The target was a bacterial SnoaL-like domain-containing protein, and the binder was a helical minibinder of 78 residues.

Target sequence: MTNKELVLKFYDEVFNRWDVSNIDTYMRDDYIQHNAVAETGKQGFLKFCEKFLAMKPHMEIKQILEDGDLVCVFFKCTMGANGMENKVFDLYRIQDGKLAEHWDSVEHDIGKVVPVHANGLF

Starting binder sequence: SEEERRRKGGLTDEEIERLLNEFQAYVDRLRAELQAAGNATPAEIQRAIEDAYAAFWFEFNRKEDELKRIAAAEDALR

The site on the target included a helical stretch from Lys47 to Met55, loops bearing Val37 and Asn82, and a largely polar segment from Glu107 to Lys112. The binder faced it with helices 2 and 3.

All structures and binding outcomes described here were computed, and none was measured in an assay. Each round edited the best design so far, called the reference, and was judged against it.

## Round 1: Tyr53His

Predicted affinity was about flat for Tyr53His, and the starting design remained the reference. On binder helix 3, tyrosine had rested against target Met84 and His108. Histidine gave up Met84 but kept His108 and added a hydrogen bond to it, while binder Phe23 picked up Met84. These gains and losses may have cancelled.

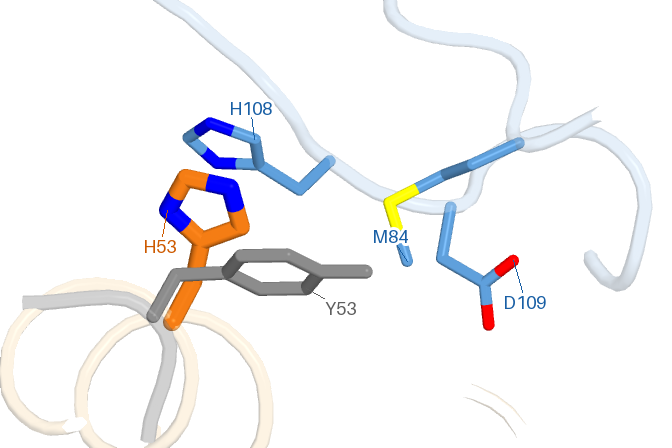
Tyr53His near target Met84, His108 and Asp109, with the old side chain in gray, the new one in orange and target residues in blue. Throughout, dashed lines are the polar contacts of just the one model drawn; the discussion ignores those that don't recur across predictions.

## Round 2: Arg5Met

The Arg5Met variant's affinity was expected to stay level with the reference, and the edit was not kept. Arg5, on binder helix 1, had only grazed target Glu50, and methionine found no lasting partner, so there was apparently little to lose.

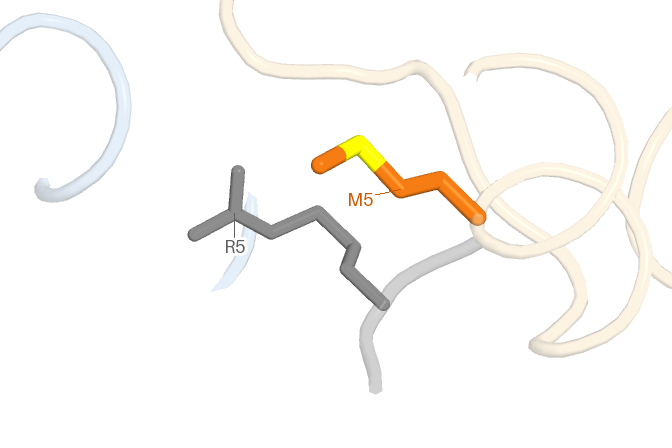
Arg5Met, with the old binder laid onto the new pose and no target residue near enough to draw.

## Round 3: Arg31Met

For Arg31Met, the prediction was weaker binding, and the edit was dropped. Arg31, on binder helix 2, had formed a salt bridge with target Asp109, hydrogen-bonded to its backbone and lain against target Lys112. Methionine is long and flexible but offers neither the charge nor the hydrogen-bond donors. The variant could not be placed reliably on the target, so this explanation rested on the old contacts alone.

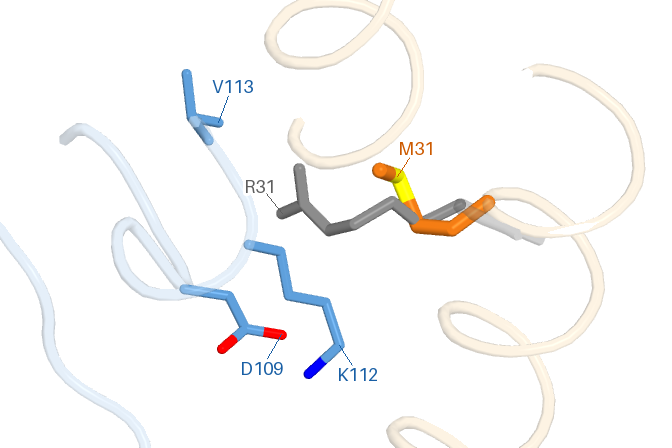
Arg31Met beside target Asp109, Lys112 and Val113.

## Round 4: Arg31Gln

Relative to the reference, Arg31Gln gave a poorer predicted binder and was set aside. No dependable model of the complex emerged. Glutamine can donate hydrogen bonds but is shorter than arginine and neutral, which suggested that polarity alone could not replace the salt bridge to target Asp109.

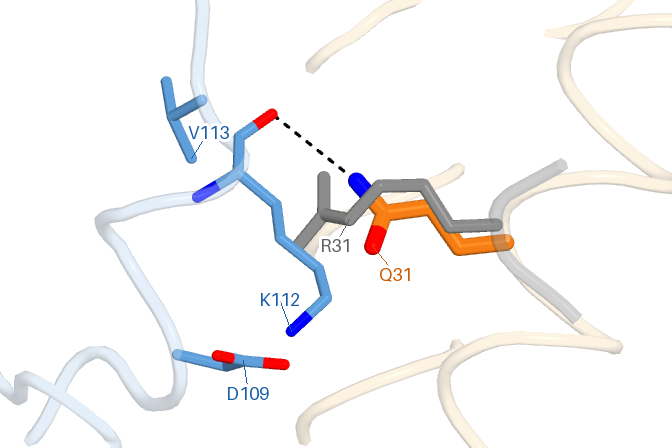
Arg31Gln with target Asp109, Lys112 and Val113.

## Round 5: Asp28Arg

The Asp28Arg variant performed on par with the reference in the calculations and was not retained. On binder helix 2, aspartate had paired with target Lys112 while sitting near the like charge of target Asp109. Arginine removed both the attraction and the repulsion and leaned on target Met84 instead, plausibly an even exchange.

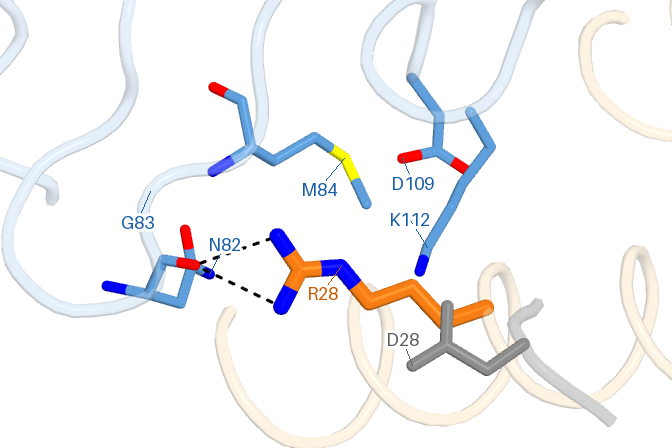
Asp28Arg among target Asn82, Met84, Asp109 and Lys112.

## Round 6: Gln24Arg

Gln24Arg was predicted to destabilize the complex and was rejected. The glutamine, on binder helix 2, had hydrogen-bonded to target Asp109. Although arginine might seem a natural partner for that acid, the variant had no well-defined binding arrangement. Its greater bulk or the nearby positive charge of target Lys112 may have interfered.

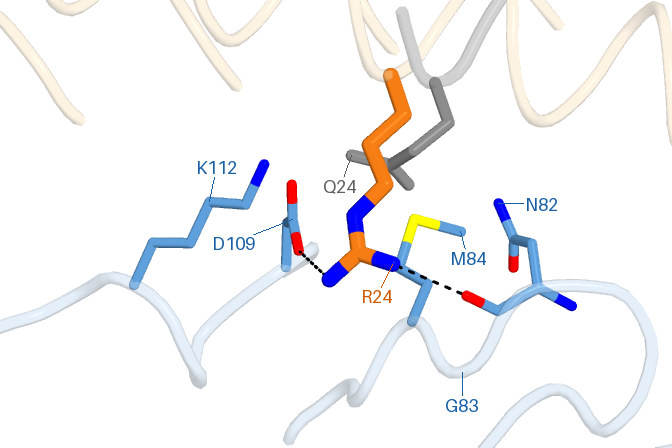
Gln24Arg near target Asn82, Met84, Asp109 and Lys112.

## Round 7: Lys68Asn

Lys68Asn registered essentially no change in computed affinity, and the reference stood. Lys68, on binder helix 3, had made only marginal contact with target Glu50, and the shorter asparagine held no steady contact. New packing elsewhere, of binder Leu20 on target Asn82 and binder Phe60 on target Met55, brought no evident benefit.

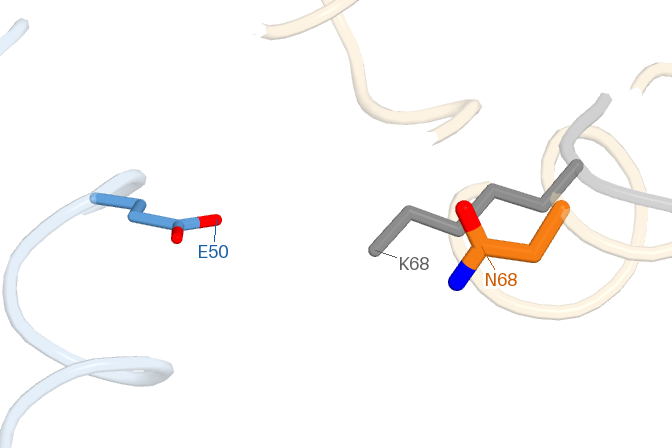
Lys68Asn and target Glu50.

## Round 8: Arg31Asn

The Arg31Asn variant's affinity was expected to fall below that of the reference, so arginine stayed. The binder's position on the target became uncertain. Asparagine is neutral and shorter still than glutamine, and presumably could not reproduce arginine's hold on both the side chain and the backbone of target Asp109.

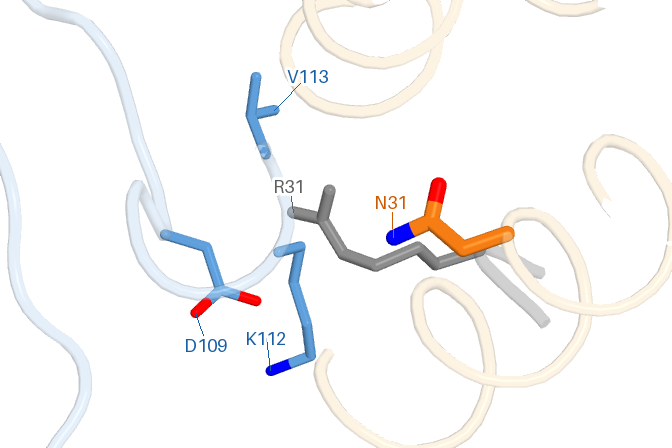
Arg31Asn alongside target Asp109, Lys112 and Val113.

## Round 9: Arg31His and Phe60Gln

For Arg31His combined with Phe60Gln, the forecast was worse binding, and neither edit was kept. Histidine, short and mostly uncharged, replaced the partner of target Asp109, while polar glutamine replaced a helix 3 ring that had lain against target Lys51. Either loss could have mattered, but the edits came together and yielded no trustworthy structure, so their effects could not be separated.

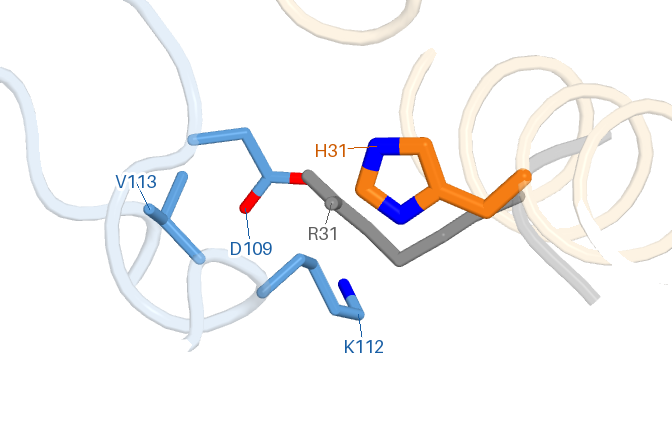
The Arg31His edit near target Asp109, Lys112 and Val113.

## Round 10: Asn21Tyr

Compared with the reference, Asn21Tyr gave an equivalent predicted binder and was not adopted. Asn21, on binder helix 2, had brushed target Ala81 and Asn82, and tyrosine merely brushed Asn82. The larger ring apparently found little extra surface to cover on this loop.

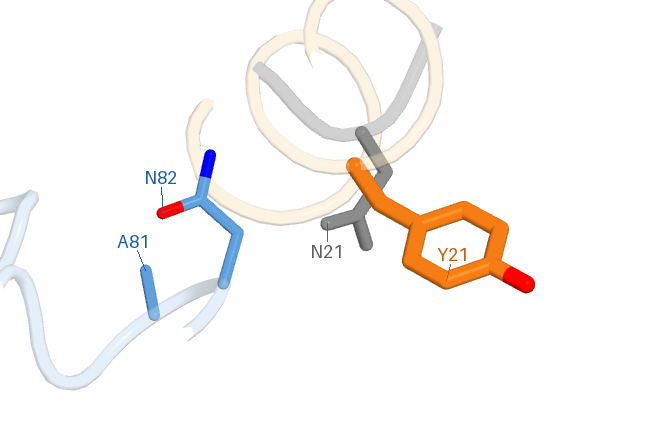
Asn21Tyr beside target Ala81 and Asn82.

## Round 11: Glu50Asp

The binder's Glu50Asp variant performed far better than the reference in the calculations and became the new reference. On helix 3, glutamate had packed against target Glu107 and His108 and hydrogen-bonded to both the backbone and the side chain of His108. Aspartate, one methylene shorter, kept those bonds without the packing.

Elsewhere, binder Ile16, Leu20 and Phe23 gained contact with target Met55, Asn82 and Met84, respectively, while binder Tyr53 lost Met84. The shorter acid may have let the helices settle more favorably, or made the same bonds at a smaller cost in flexibility. The contacts alone did not explain the size of the gain.

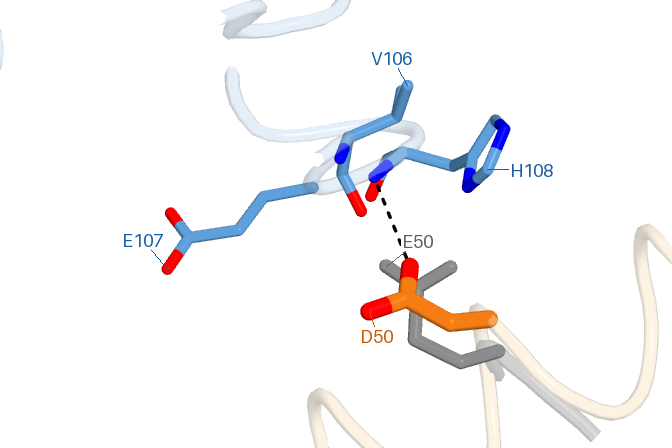
Binder edit Glu50Asp against target Val106, Glu107 and His108.

## Round 12: Trp57Val

Trp57Val weakened the modelled complex and was discarded. In the reference, this helix 3 tryptophan spanned target Val37, Phe48, Lys51, Phe52 and Met55, a largely hydrophobic patch. Valine reached only Val37, and binder Phe56 and Phe60 also lost contact with target Met55. The patch seemed to need the breadth of the indole ring as well as its nonpolar character.

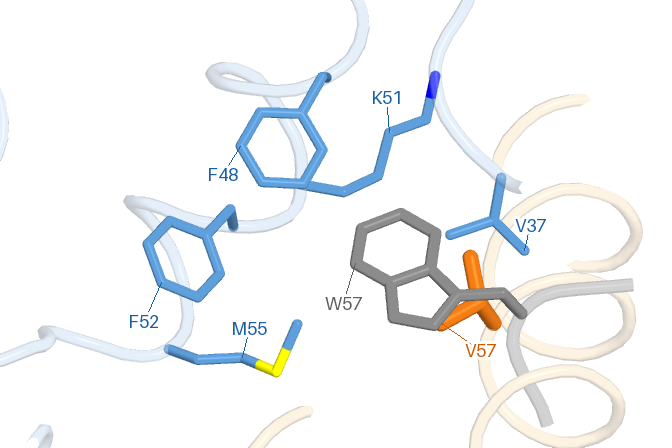
Trp57Val facing target Val37, Phe48, Lys51, Phe52 and Met55.

## Round 13: Arg31Trp

Predicted affinity was sharply down for Arg31Trp, and the reference was unchanged. No convincing placement of the binder was obtained. Like the earlier replacements at this position, tryptophan lacked arginine's charged group for pairing with target Asp109, and its rigid bulk may also have crowded target Lys112.

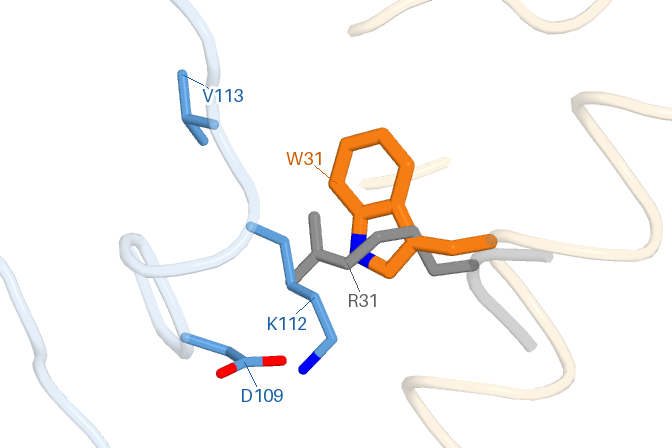
Arg31Trp next to target Asp109, Lys112 and Val113.

## Round 14: Tyr53Asn and Ala54Val

With Tyr53Asn and Ala54Val together on binder helix 3, affinity was expected to rise above that of the reference, and both were carried forward. Asparagine kept tyrosine's contact with target His108 and added a hydrogen bond to it. Valine, like alanine, only skimmed target Val37.

Farther along the helix, binder Asn61 gained a hydrogen bond to the backbone of target Val37, and binder Asp65 a salt bridge with target Lys47, although binder Ile16 and Gln24 lost some packing. Neither edit could be credited alone, particularly as histidine at position 53 had also bonded to target His108 without a predicted gain.

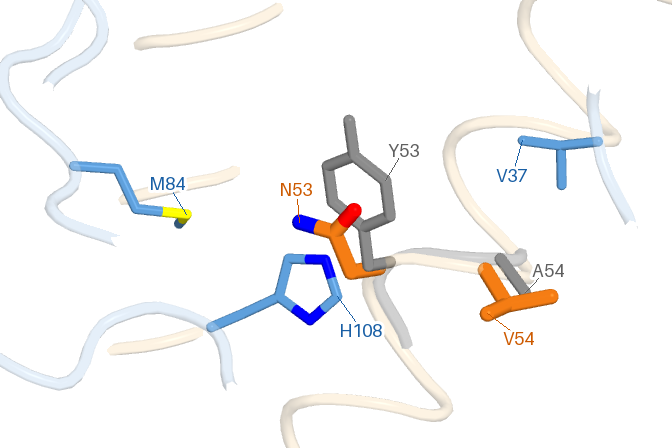
Tyr53Asn and Ala54Val with target Val37, Met84 and His108.

## Round 15: Phe60Leu

For Phe60Leu, the prediction was tighter binding, and the variant became the reference. On binder helix 3, phenylalanine had touched target Lys51 and Met55, whereas leucine kept only Lys51. Binder Asp13 traded a salt bridge with target Lys56 for packing on target Ala54, binder Ile16 gained target Lys51 and Ala54, and binder Leu20 lost target Asn82. A smaller but still nonpolar side chain may have let helix 2 lie more snugly against the target helix.

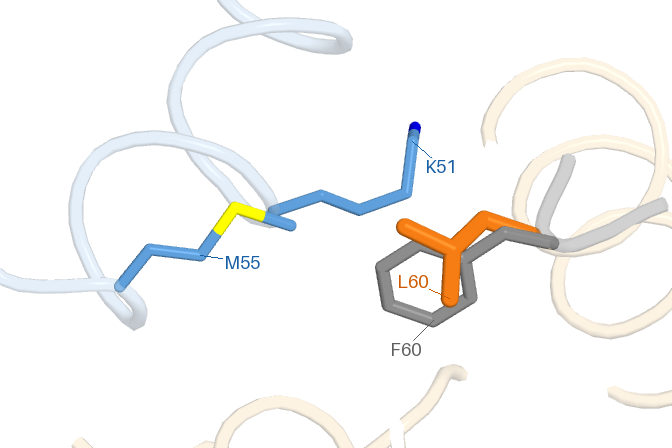
Phe60Leu beside target Lys51 and Met55.

## Round 16: Glu17Arg and Leu20Phe

Relative to the reference, Glu17Arg with Leu20Phe produced a binder of similar predicted strength, and neither helix 2 edit was kept. Glutamate had formed a salt bridge with target Lys56. Arginine put a like charge there instead, but packed against target Ala54 and hydrogen-bonded to its backbone, possibly in compensation. Phenylalanine met the same target residues as leucine: Met55, Met79 and Gly80.

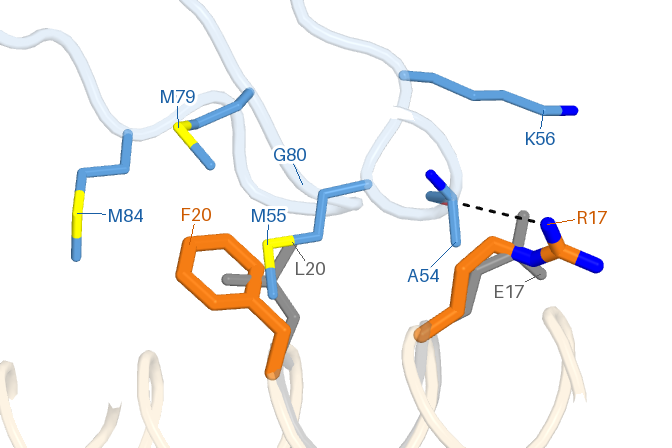
Glu17Arg and Leu20Phe near target Ala54, Met55, Lys56, Met79 and Gly80.

## Round 17: Gln46Met

The Gln46Met variant performed worse than the reference in the calculations and was dropped. Glutamine, on binder helix 3, had hydrogen-bonded to the backbone of target His108, whereas methionine only grazed target Glu107. Binder Leu20 and Asn21 also lost contacts with the target stretch from Met79 to Ala81, suggesting that the amide helped position the binder as a whole.

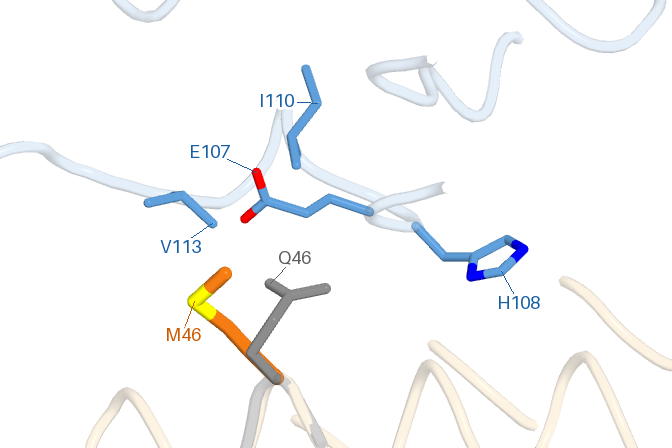
Gln46Met with target Glu107, His108, Ile110 and Val113.

## Final design and target preferences

The best design was the reference established in round 15. It carried Glu50Asp, Tyr53Asn, Ala54Val and Phe60Leu, and was predicted to bind far better than the start, with a confidently modelled interface.

Final binder sequence: SEEERRRKGGLTDEEIERLLNEFQAYVDRLRAELQAAGNATPAEIQRAIDDANVAFWFELNRKEDELKRIAAAEDALR

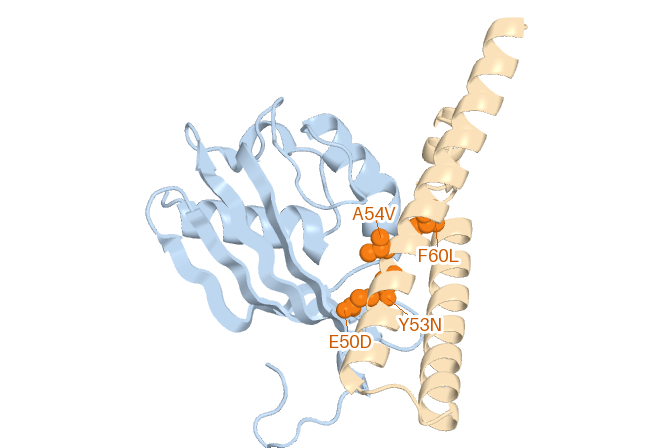
The whole final complex, with the target in pale blue, the binder in pale orange and side chains that differ from the start as orange spheres.

At target His108 and Asp109, the predictions favored polar side chains of particular length. Binder position 31 called for arginine, since methionine, glutamine, asparagine and tryptophan each lowered predicted binding. Target His108 was best served by binder Gln46 and by aspartate rather than glutamate at binder position 50. Binder Asn53 and Val54 were supported only as a pair.

On the hydrophobic patch around target Phe48, Phe52 and Met55, the predictions favored a broad tryptophan at binder position 57, with leucine rather than phenylalanine at position 60 against target Lys51. The edits tried at binder positions 5, 17, 20, 21, 28 and 68 made little computed difference, even when they added contacts. The changes to avoid in the binder, on these predictions, were replacing Arg31, shrinking Trp57, exchanging the Gln46 amide for a nonpolar group and putting arginine in place of Gln24.